The target was a bacterial DUF507 family protein, or possibly one domain of it: MRVPKGWISVLAKEIIKGLCEKKLVDLNKPEEEVVRSTDKLILDELMAEDIINKEVREMLSEYDTQIERGNLDYRRLFELTKRKLVRERDIIL

The starting antibody Fv, numbered sequentially along each chain, was: VH: QVQLQQPGTDLVKPGASVKLSCKASGYISADDEMHWVKQRPGQGLEWIGNINPYNGNINQNEKFKNKATLTVDKSSSTAYMHLSSLTSEDSAVYYCAIYDGDDDYWGQGTTLTVSS VL: DIVMTQSQKFMSTSVGDRVSVTCKASQNIMGFIAWYQQKPGQSPKALIYSSNTRTSGVPDRFTGSGSGTDFTLTISDVQSEDLTEYFCEQQLMTPYTFGGGTKLEIK

Here is the predicted structure of the unmutated complex.
């Protein structure tokens, strides 16, 4: 299940606010800037799988006819292709 | 782990039909298919088709459309291939197999001899 | 149907050698190829899937390589038990198809 992008911004704010309130960090930049950086970092990690999934779909898209005829096992090919890309790019999912 | 058990031999007359069996032991995932492969003496391997034992979905090589019929009996964990109108060209070893990502499981094969 | 061609039916080698078995597909199969070993009187045994991934329990001396239409199974440090027959199979789309086989023999 994908996390809505608007929730990432809320999560980033709560994380930074909590760390500051508990005196676990001391910000040397404006809080708003740190929250934006945190938001981007969380989003990039969550979007890594979506990016890989999109690339795998594009690589297999030329086989739409064979998928419709049932002579190509799309689920199996998708899983194998995704596993290979994840390994080659050192992505952690 | 899965083990696939097939009878070793079967001798039949031309024009007859035969039903080859493949009994599975162990766990079979709903995503697994039972494949059937033909190997004639001194020749390579020929994919006949597969069947999903949970939903009955079949993919079959068109070459075998009027020769082979794939079924399963889930209660006995046994897959079947019915071969009809047998000729000498049907004399072969027939394997059942399950592909499972990192592993594969093959029966030992049934040697079918069609002789008058 | 996708045709898989193993151009050499027989190859001679010696224990300890490095040998390469080739397989050519009639069209791009995107690396969806498997390699099987078959000893006389036995069922096939998978060695490699997805062009270069060893099946569990397969010794490191077996490696797969290639892309597009040209694929290779390489056996380094050949052992006496490796002197048997090898098949490639494309697993991109049905009907799945096998190469004609390559038998490794003692030189």
């Amino acid at each position: 299940m994908r996390v809505p992008k608007g929730w990432i911004s809320v999560l980033a704010k709560e994380i930074i606010k909590g760390l500051c309130e508990k005196k676990l960090v001391d910000l040397n930049k404006p809080e708003e800037e740190v929250v934006r950086s945190t938001d981007k970092l969380i989003l990039d990690e969550l979007m890594a799988e979506d990016i890989i999934n999109k690339e795998v779909r594009e690589m297999l898209s030329e086989y739409d006819t064979q998928i419709e005829r049932g002579n190509l096992d799309y689920r199996r090919l998708f899983e194998l292709t995704k596993r290979k890309l994840v390994r080659e790019r050192d992505i952690i999912l | 782990q899965v083990q696939l058990q097939q009878p070793g031999t079967d001798l039949v007359k031309p024009g007859a039909s035969v039903k080859l069996s493949c009994k599975a032991s162990g766990y079979i995932s709903a995503d697994d298919e039972m494949h059937w492969v033909k190997q004639r003496p001194g020749q390579g391997l020929e994919w006949i088709g597969n069947i999903n034992p949970y939903n009955g979905n079949i993919n079959q090589n068109e070459k075998f459309k009027n020769k082979a019929t794939l079924t399963v009996d889930k209660s006995s964990s046994t897959a079947y291939m019915h071969l009809s109108s047998l000729t000498s060209e049907d004399s072969a070893v027939y394997y059942c197999a399950i592909y499972d990502g990192d592993d594969d499981y093959w029966g030992q094969g049934t040697t079918l001899t069609v002789s008058s | 149907d996708i045709v898989m061609t193993q151009s050499q039916k027989f190859m001679s080698t010696s224990v300890g050698d490095r040998v390469s078995v080739t397989c050519k597909a009639s069209q791009n199969i995107m690396g969806f190829i498997a390699w099987y070993q078959q000893k006389p009187g036995q069922s096939p045994k998978a060695l490699i899937y997805s062009s270069n991934t060893r099946t569990s329990g397969v010794p490191d001396r077996f490696t797969g390589s290639g892309s597009g239409t040209d694929f290779t199974l390489t056996i380094s440090d050949v052992q006496s038990e490796d002197l048997t027959e090898y098949f490639c199979e494309q697993q991109l789309m049905t009907p799945y198809t096998f190469g004609g086989g390559t038998k490794l023999e003692i030189k």

All structures and binding outcomes here came from computed predictions, not from measurements.

Step 1 combined light-chain p.Leu92Glu and p.Tyr96Ile, and predicted binding was weaker than for the starting baseline. In CDR-L3, Leu92 had packed against target Tyr63, while Tyr96 had hydrogen-bonded to target Arg76. The variant could not be placed reliably, so its contacts were unknown. A charge at a hydrophobic contact or the missing hydroxyl could have been responsible.

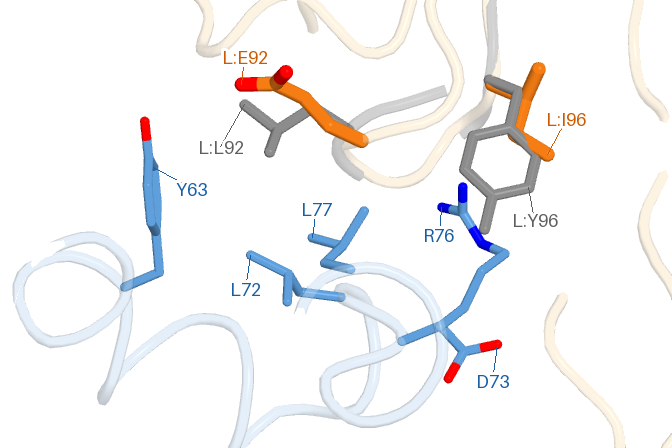
Light-chain p.Leu92Glu and p.Tyr96Ile are overlaid on the baseline pose near target Tyr63 and Arg76, with old side chains gray, new ones orange and target residues blue. These views use one predicted model apiece and draw its polar contacts as dashes; only those that persist from model to model count as bonds in the text.

Step 2 introduced light-chain p.Ser50Ala and p.Asn52Asp in CDR-L2, a pair the calculation disfavored. The Ser50 backbone had hydrogen-bonded to target Lys84, which Asn52 only grazed. Alanine keeps that backbone and aspartate might complement lysine, so the old contacts did not explain the result, and no dependable pose emerged.

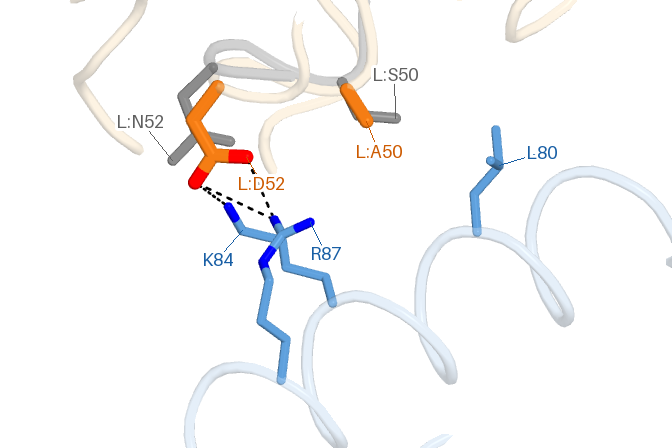
Light-chain p.Ser50Ala and p.Asn52Asp are shown with target Leu80, Lys84 and Arg87.

In step 3, light-chain p.Phe32Pro with p.Leu92Val was predicted to be damaging. Phe32, in CDR-L1, had rested against target Leu77 and Leu80, and Leu92 against target Tyr63. The new arrangement was uncertain, but both replacements were smaller and might have left these surfaces uncovered.

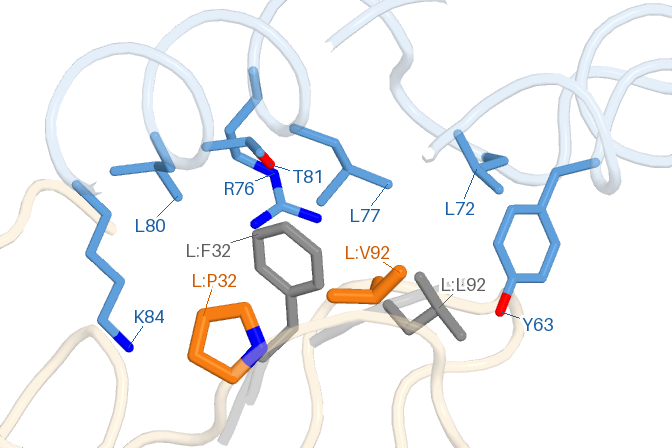
Light-chain p.Phe32Pro and p.Leu92Val are overlaid on the baseline pose near target Tyr63, Leu77 and Leu80.

With light-chain p.Phe32His and p.Met93Leu in step 4, the modelled interaction got weaker. Met93, in CDR-L3, had lain against target Tyr63, Gln66 and Leu72. Leucine preserved its nonpolar character, whereas histidine offered the target leucines a more polar ring than Phe32. That made histidine a plausible culprit, although the changes came together and gave no trustworthy pose.

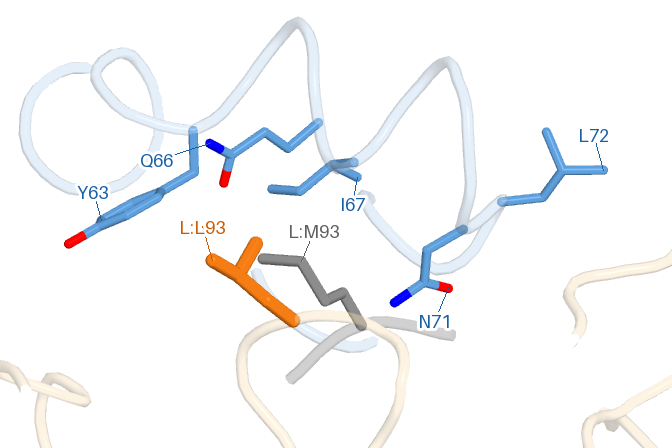
Light-chain p.Met93Leu is shown with target Tyr63, Gln66 and Leu72.

Step 5 paired light-chain p.Ser51Leu with p.Tyr96Val and was predicted to destabilize the complex. Ser51, in CDR-L2, had hydrogen-bonded to target Lys84, and Tyr96 to target Arg76. Neither new side chain could form such bonds, which may explain why the variant found no convincing position.

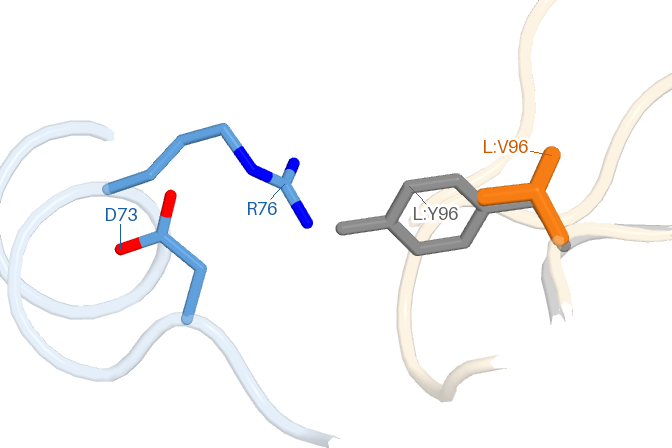
Light-chain p.Tyr96Val is overlaid on the baseline pose near target Asp73 and Arg76.

Step 6, light-chain p.Gln91Arg with p.Met93Leu, was predicted to be tolerated, with binding about unchanged. The backbone of Gln91, in CDR-L3, had hydrogen-bonded to target Arg76, whereas Arg91 merely brushed target Leu77. Leu93 kept target Gln66 and Leu72 but lost Tyr63. Possibly in compensation, the heavy-chain Tyr99 backbone bonded to target Arg76, and heavy-chain Asp102 formed a salt bridge with target Arg83. The starting design remained the baseline.

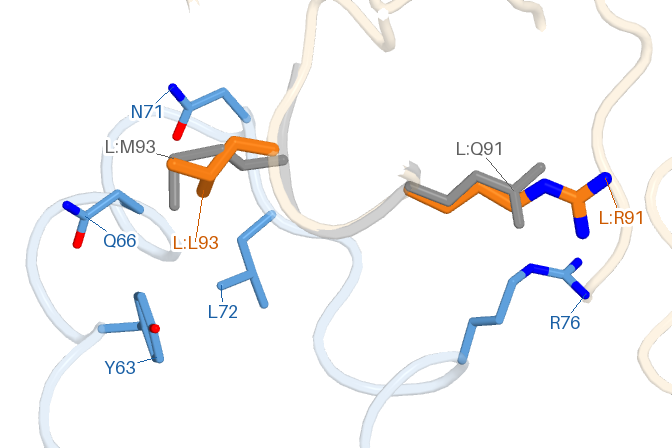
Light-chain p.Gln91Arg and p.Met93Leu are shown with target Gln66, Leu72 and Arg76.

For light-chain p.Gln91Ser and p.Leu92Gln in step 7, predicted binding was weaker. No reliable pose showed what became of their contacts with target Arg76 and Tyr63. Since Gln91 had proved replaceable, putting a polar amide where Leu92 had met an aromatic ring seemed the likelier cause.

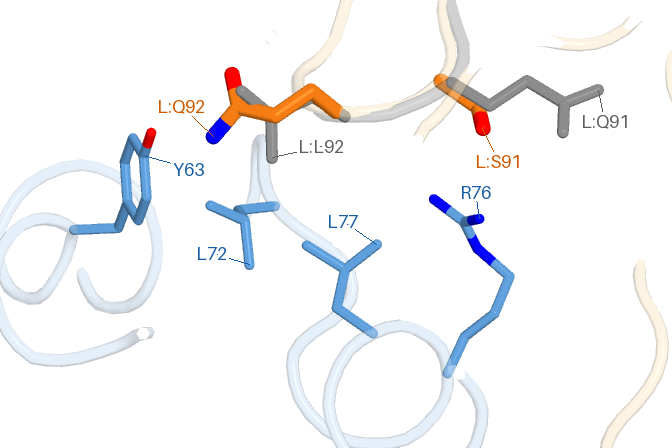
Light-chain p.Gln91Ser and p.Leu92Gln are overlaid on the baseline pose near target Tyr63 and Arg76.

Step 8 tested light-chain p.Phe32Leu alone, and the calculation disfavored it. Leucine was still hydrophobic, yet the complex could not be modelled with confidence. The patch formed by target Leu77 and Leu80 apparently needed the size or flat face of the phenyl ring as well.

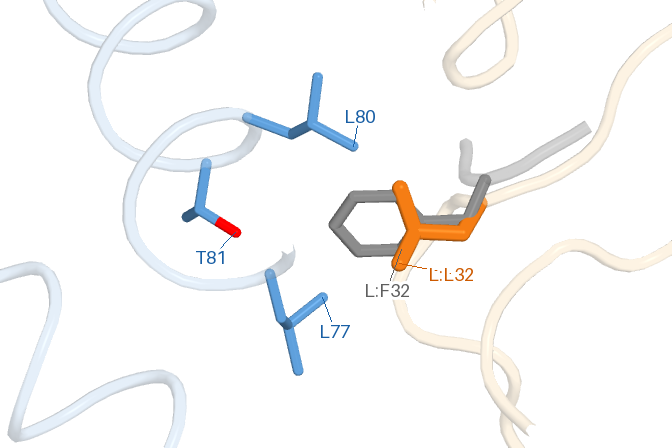
Light-chain p.Phe32Leu is shown with target Leu77, Leu80 and Thr81.

In step 9, light-chain p.Met30Ile and p.Tyr96Gln weakened the modelled interaction and left the pose unresolved. Met30, in CDR-L1, had spanned target Met59, Leu60 and Tyr63, a surface that branched isoleucine might follow less well. Glutamine can hydrogen-bond, but may have been too short to reach target Arg76 as Tyr96 had.

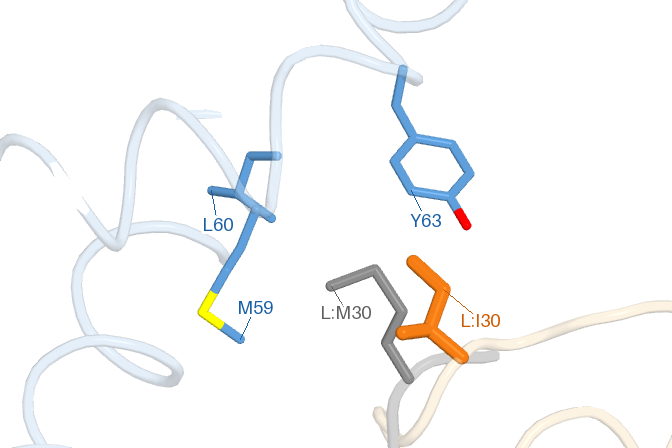
Light-chain p.Met30Ile is shown with target Met59, Leu60 and Tyr63.

Step 10 brought in light-chain p.Gln91Tyr and p.Met93Trp, which together were predicted to be damaging. Rigid rings replaced flexible side chains beside target Arg76 and the Tyr63, Gln66 and Leu72 patch. Crowding was a possible reason, though no firm placement was available to confirm it.

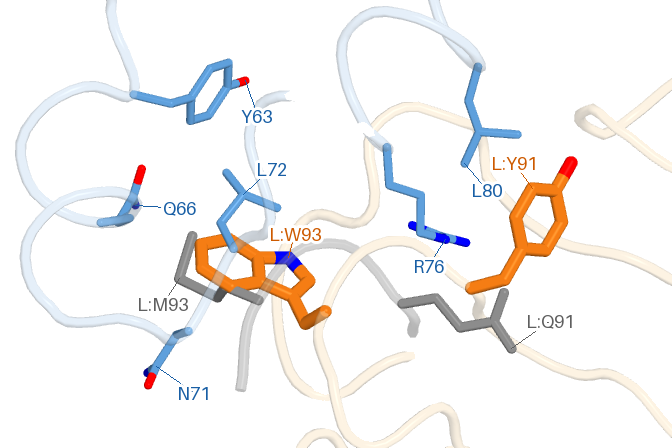
Light-chain p.Gln91Tyr and p.Met93Trp are shown with target Tyr63, Gln66, Leu72 and Arg76.

Light-chain p.Phe32Thr, the sole change in step 11, was predicted to destabilize the complex. Its pose was again uncertain. Small, partly polar threonine presumably could not cover target Leu77 and Leu80, in keeping with the other replacements of this ring.

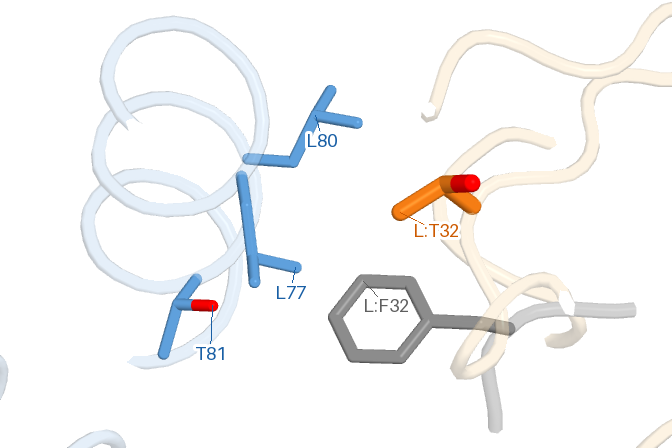
Light-chain p.Phe32Thr is shown with target Leu77, Leu80 and Thr81.

Step 12 made heavy-chain p.Asp102Glu in CDR-H3, and predicted binding stayed about the same. Neither residue held a consistent contact with the target, so lengthening the acid probably mattered little. The change was not kept.

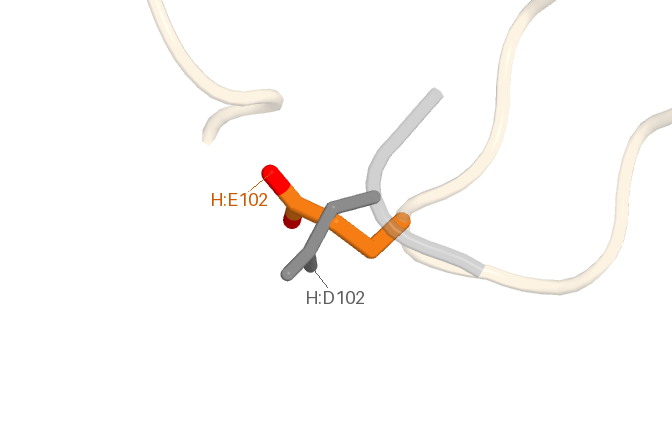
Heavy-chain p.Asp102Glu is shown, with no target residue near enough to draw.

Step 13 joined heavy-chain p.Asp31Leu to light-chain p.Asn52Gln, and the modelled interaction got weaker. Asp31, in CDR-H1, had formed a salt bridge with target Arg75, while Asn52 had hardly met target Lys84. The variant's placement was unreliable, but removing the charge seemed more consequential than extending the amide.

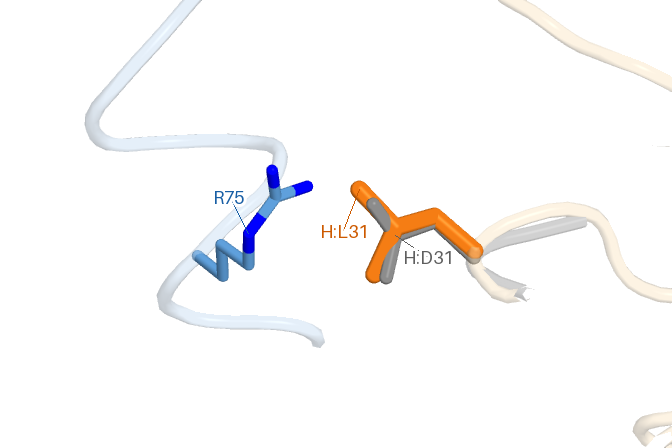
Heavy-chain p.Asp31Leu is overlaid on the baseline pose near target Arg75.

In step 14, heavy-chain p.Gly101Leu was predicted to be advantageous. This CDR-H3 glycine had made no lasting target contact, whereas leucine nestled against target Arg76, Glu79, Leu80 and Arg83. It probably filled vacant space along the helix, where even the charged residues offered nonpolar stems for packing. Heavy-chain Asp102 also gained a salt bridge to target Arg83, although the light-chain Gln91 backbone lost its bond to target Arg76. This variant became the baseline.

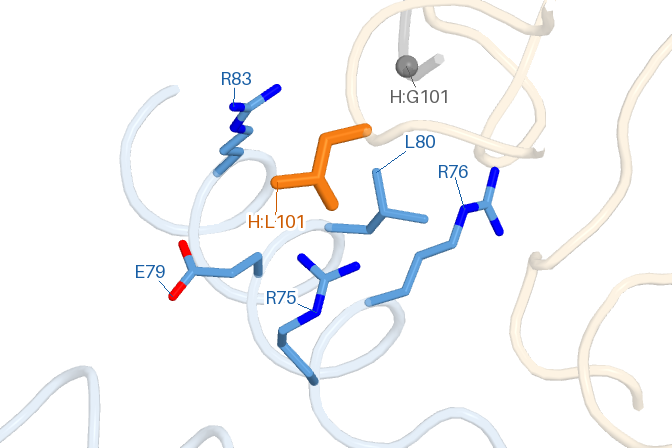
Heavy-chain p.Gly101Leu is shown with target Arg76, Glu79, Leu80 and Arg83.

Step 15 added light-chain p.Gln91Arg and p.Thr94Tyr, and predicted binding was stronger. In this baseline Gln91 still had a hydrogen bond to target Arg76, which Arg91 gave up for a glancing contact with target Leu77. At CDR-L3 position 94, tyrosine kept the packing and backbone-to-backbone bond with target Asn71, dropped threonine's other bonds to it, and reached target Leu72. Broader coverage of that loop may have outweighed the lost bonds, but neither change was tested alone. Both entered the baseline.

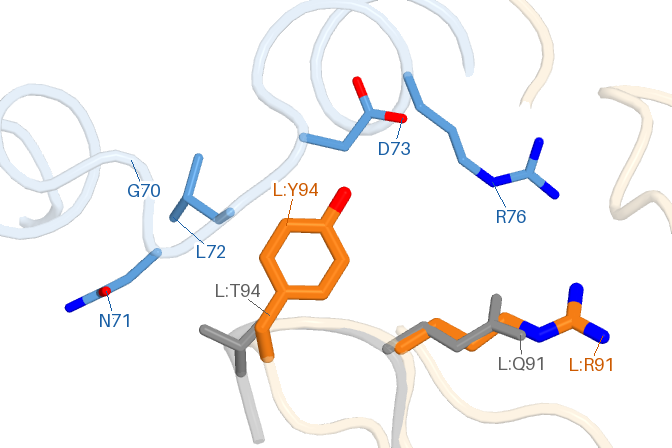
Light-chain p.Gln91Arg and p.Thr94Tyr are shown with target Asn71, Leu72 and Arg76.

Step 16 applied light-chain p.Gly31Phe and p.Met93Leu, and the calculation favored the pair. Gly31, in CDR-L1, had lacked a stable contact, but phenylalanine lay against target Thr81 and Lys84. Leu93 again held target Gln66 and Leu72 without Tyr63. Nearby, the light-chain Asn28 backbone gained a hydrogen bond to target Tyr63 and light-chain Met30 regained packing on target Met59 and Leu60, while heavy-chain Leu101 lost its packing on target Arg76. The added ring was a plausible source of the gain, though it was not isolated. Both changes were kept.

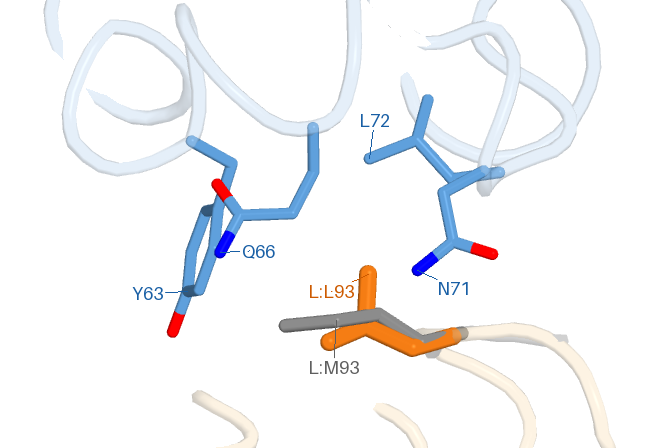
Light-chain p.Met93Leu is shown with target Tyr63, Gln66 and Leu72.

This design was the best overall, carrying heavy-chain p.Gly101Leu and light-chain p.Gly31Phe, p.Gln91Arg, p.Met93Leu and p.Thr94Tyr. Its predicted binding was far stronger than at the start, with moderate confidence in the modelled interface.

Its sequence was: VH: QVQLQQPGTDLVKPGASVKLSCKASGYISADDEMHWVKQRPGQGLEWIGNINPYNGNINQNEKFKNKATLTVDKSSSTAYMHLSSLTSEDSAVYYCAIYDLDDDYWGQGTTLTVSS VL: DIVMTQSQKFMSTSVGDRVSVTCKASQNIMFFIAWYQQKPGQSPKALIYSSNTRTSGVPDRFTGSGSGTDFTLTISDVQSEDLTEYFCEQRLLYPYTFGGGTKLEIK

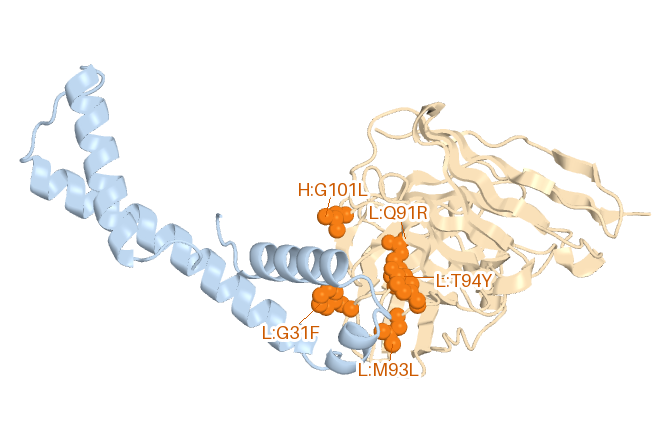
The final complex is shown with the target pale blue, the binder pale orange and side chains differing from the start as orange spheres.

Overall, the predictions favored broad nonpolar coverage of the target's helices. The clearest cases, each tested alone, were keeping light-chain Phe32 over target Leu77 and Leu80 and placing heavy-chain Leu101 against target Glu79, Leu80 and Arg83. Evidence from paired changes supported light-chain Phe31 at target Thr81 and Lys84, and light-chain Met30 and Leu92 around target Tyr63. At the target's Asn71 and Leu72 loop, the favored design used light-chain Leu93 and Tyr94 for packing, with the latter also bonding through its backbone.

Basic target residues were matched by acidic or polar partners: heavy-chain Asp31 for Arg75, heavy-chain Asp102 for Arg83, and light-chain Ser50, Asn52 and Thr53 for Lys84 and Arg87. The calculation argued against shrinking light-chain Phe32. Less certainly, because the changes came in pairs, it discouraged shorter or polar residues at light-chain 92, large rings at light-chain 91 and 93 together, replacing light-chain Tyr96, and removing the charge of heavy-chain Asp31.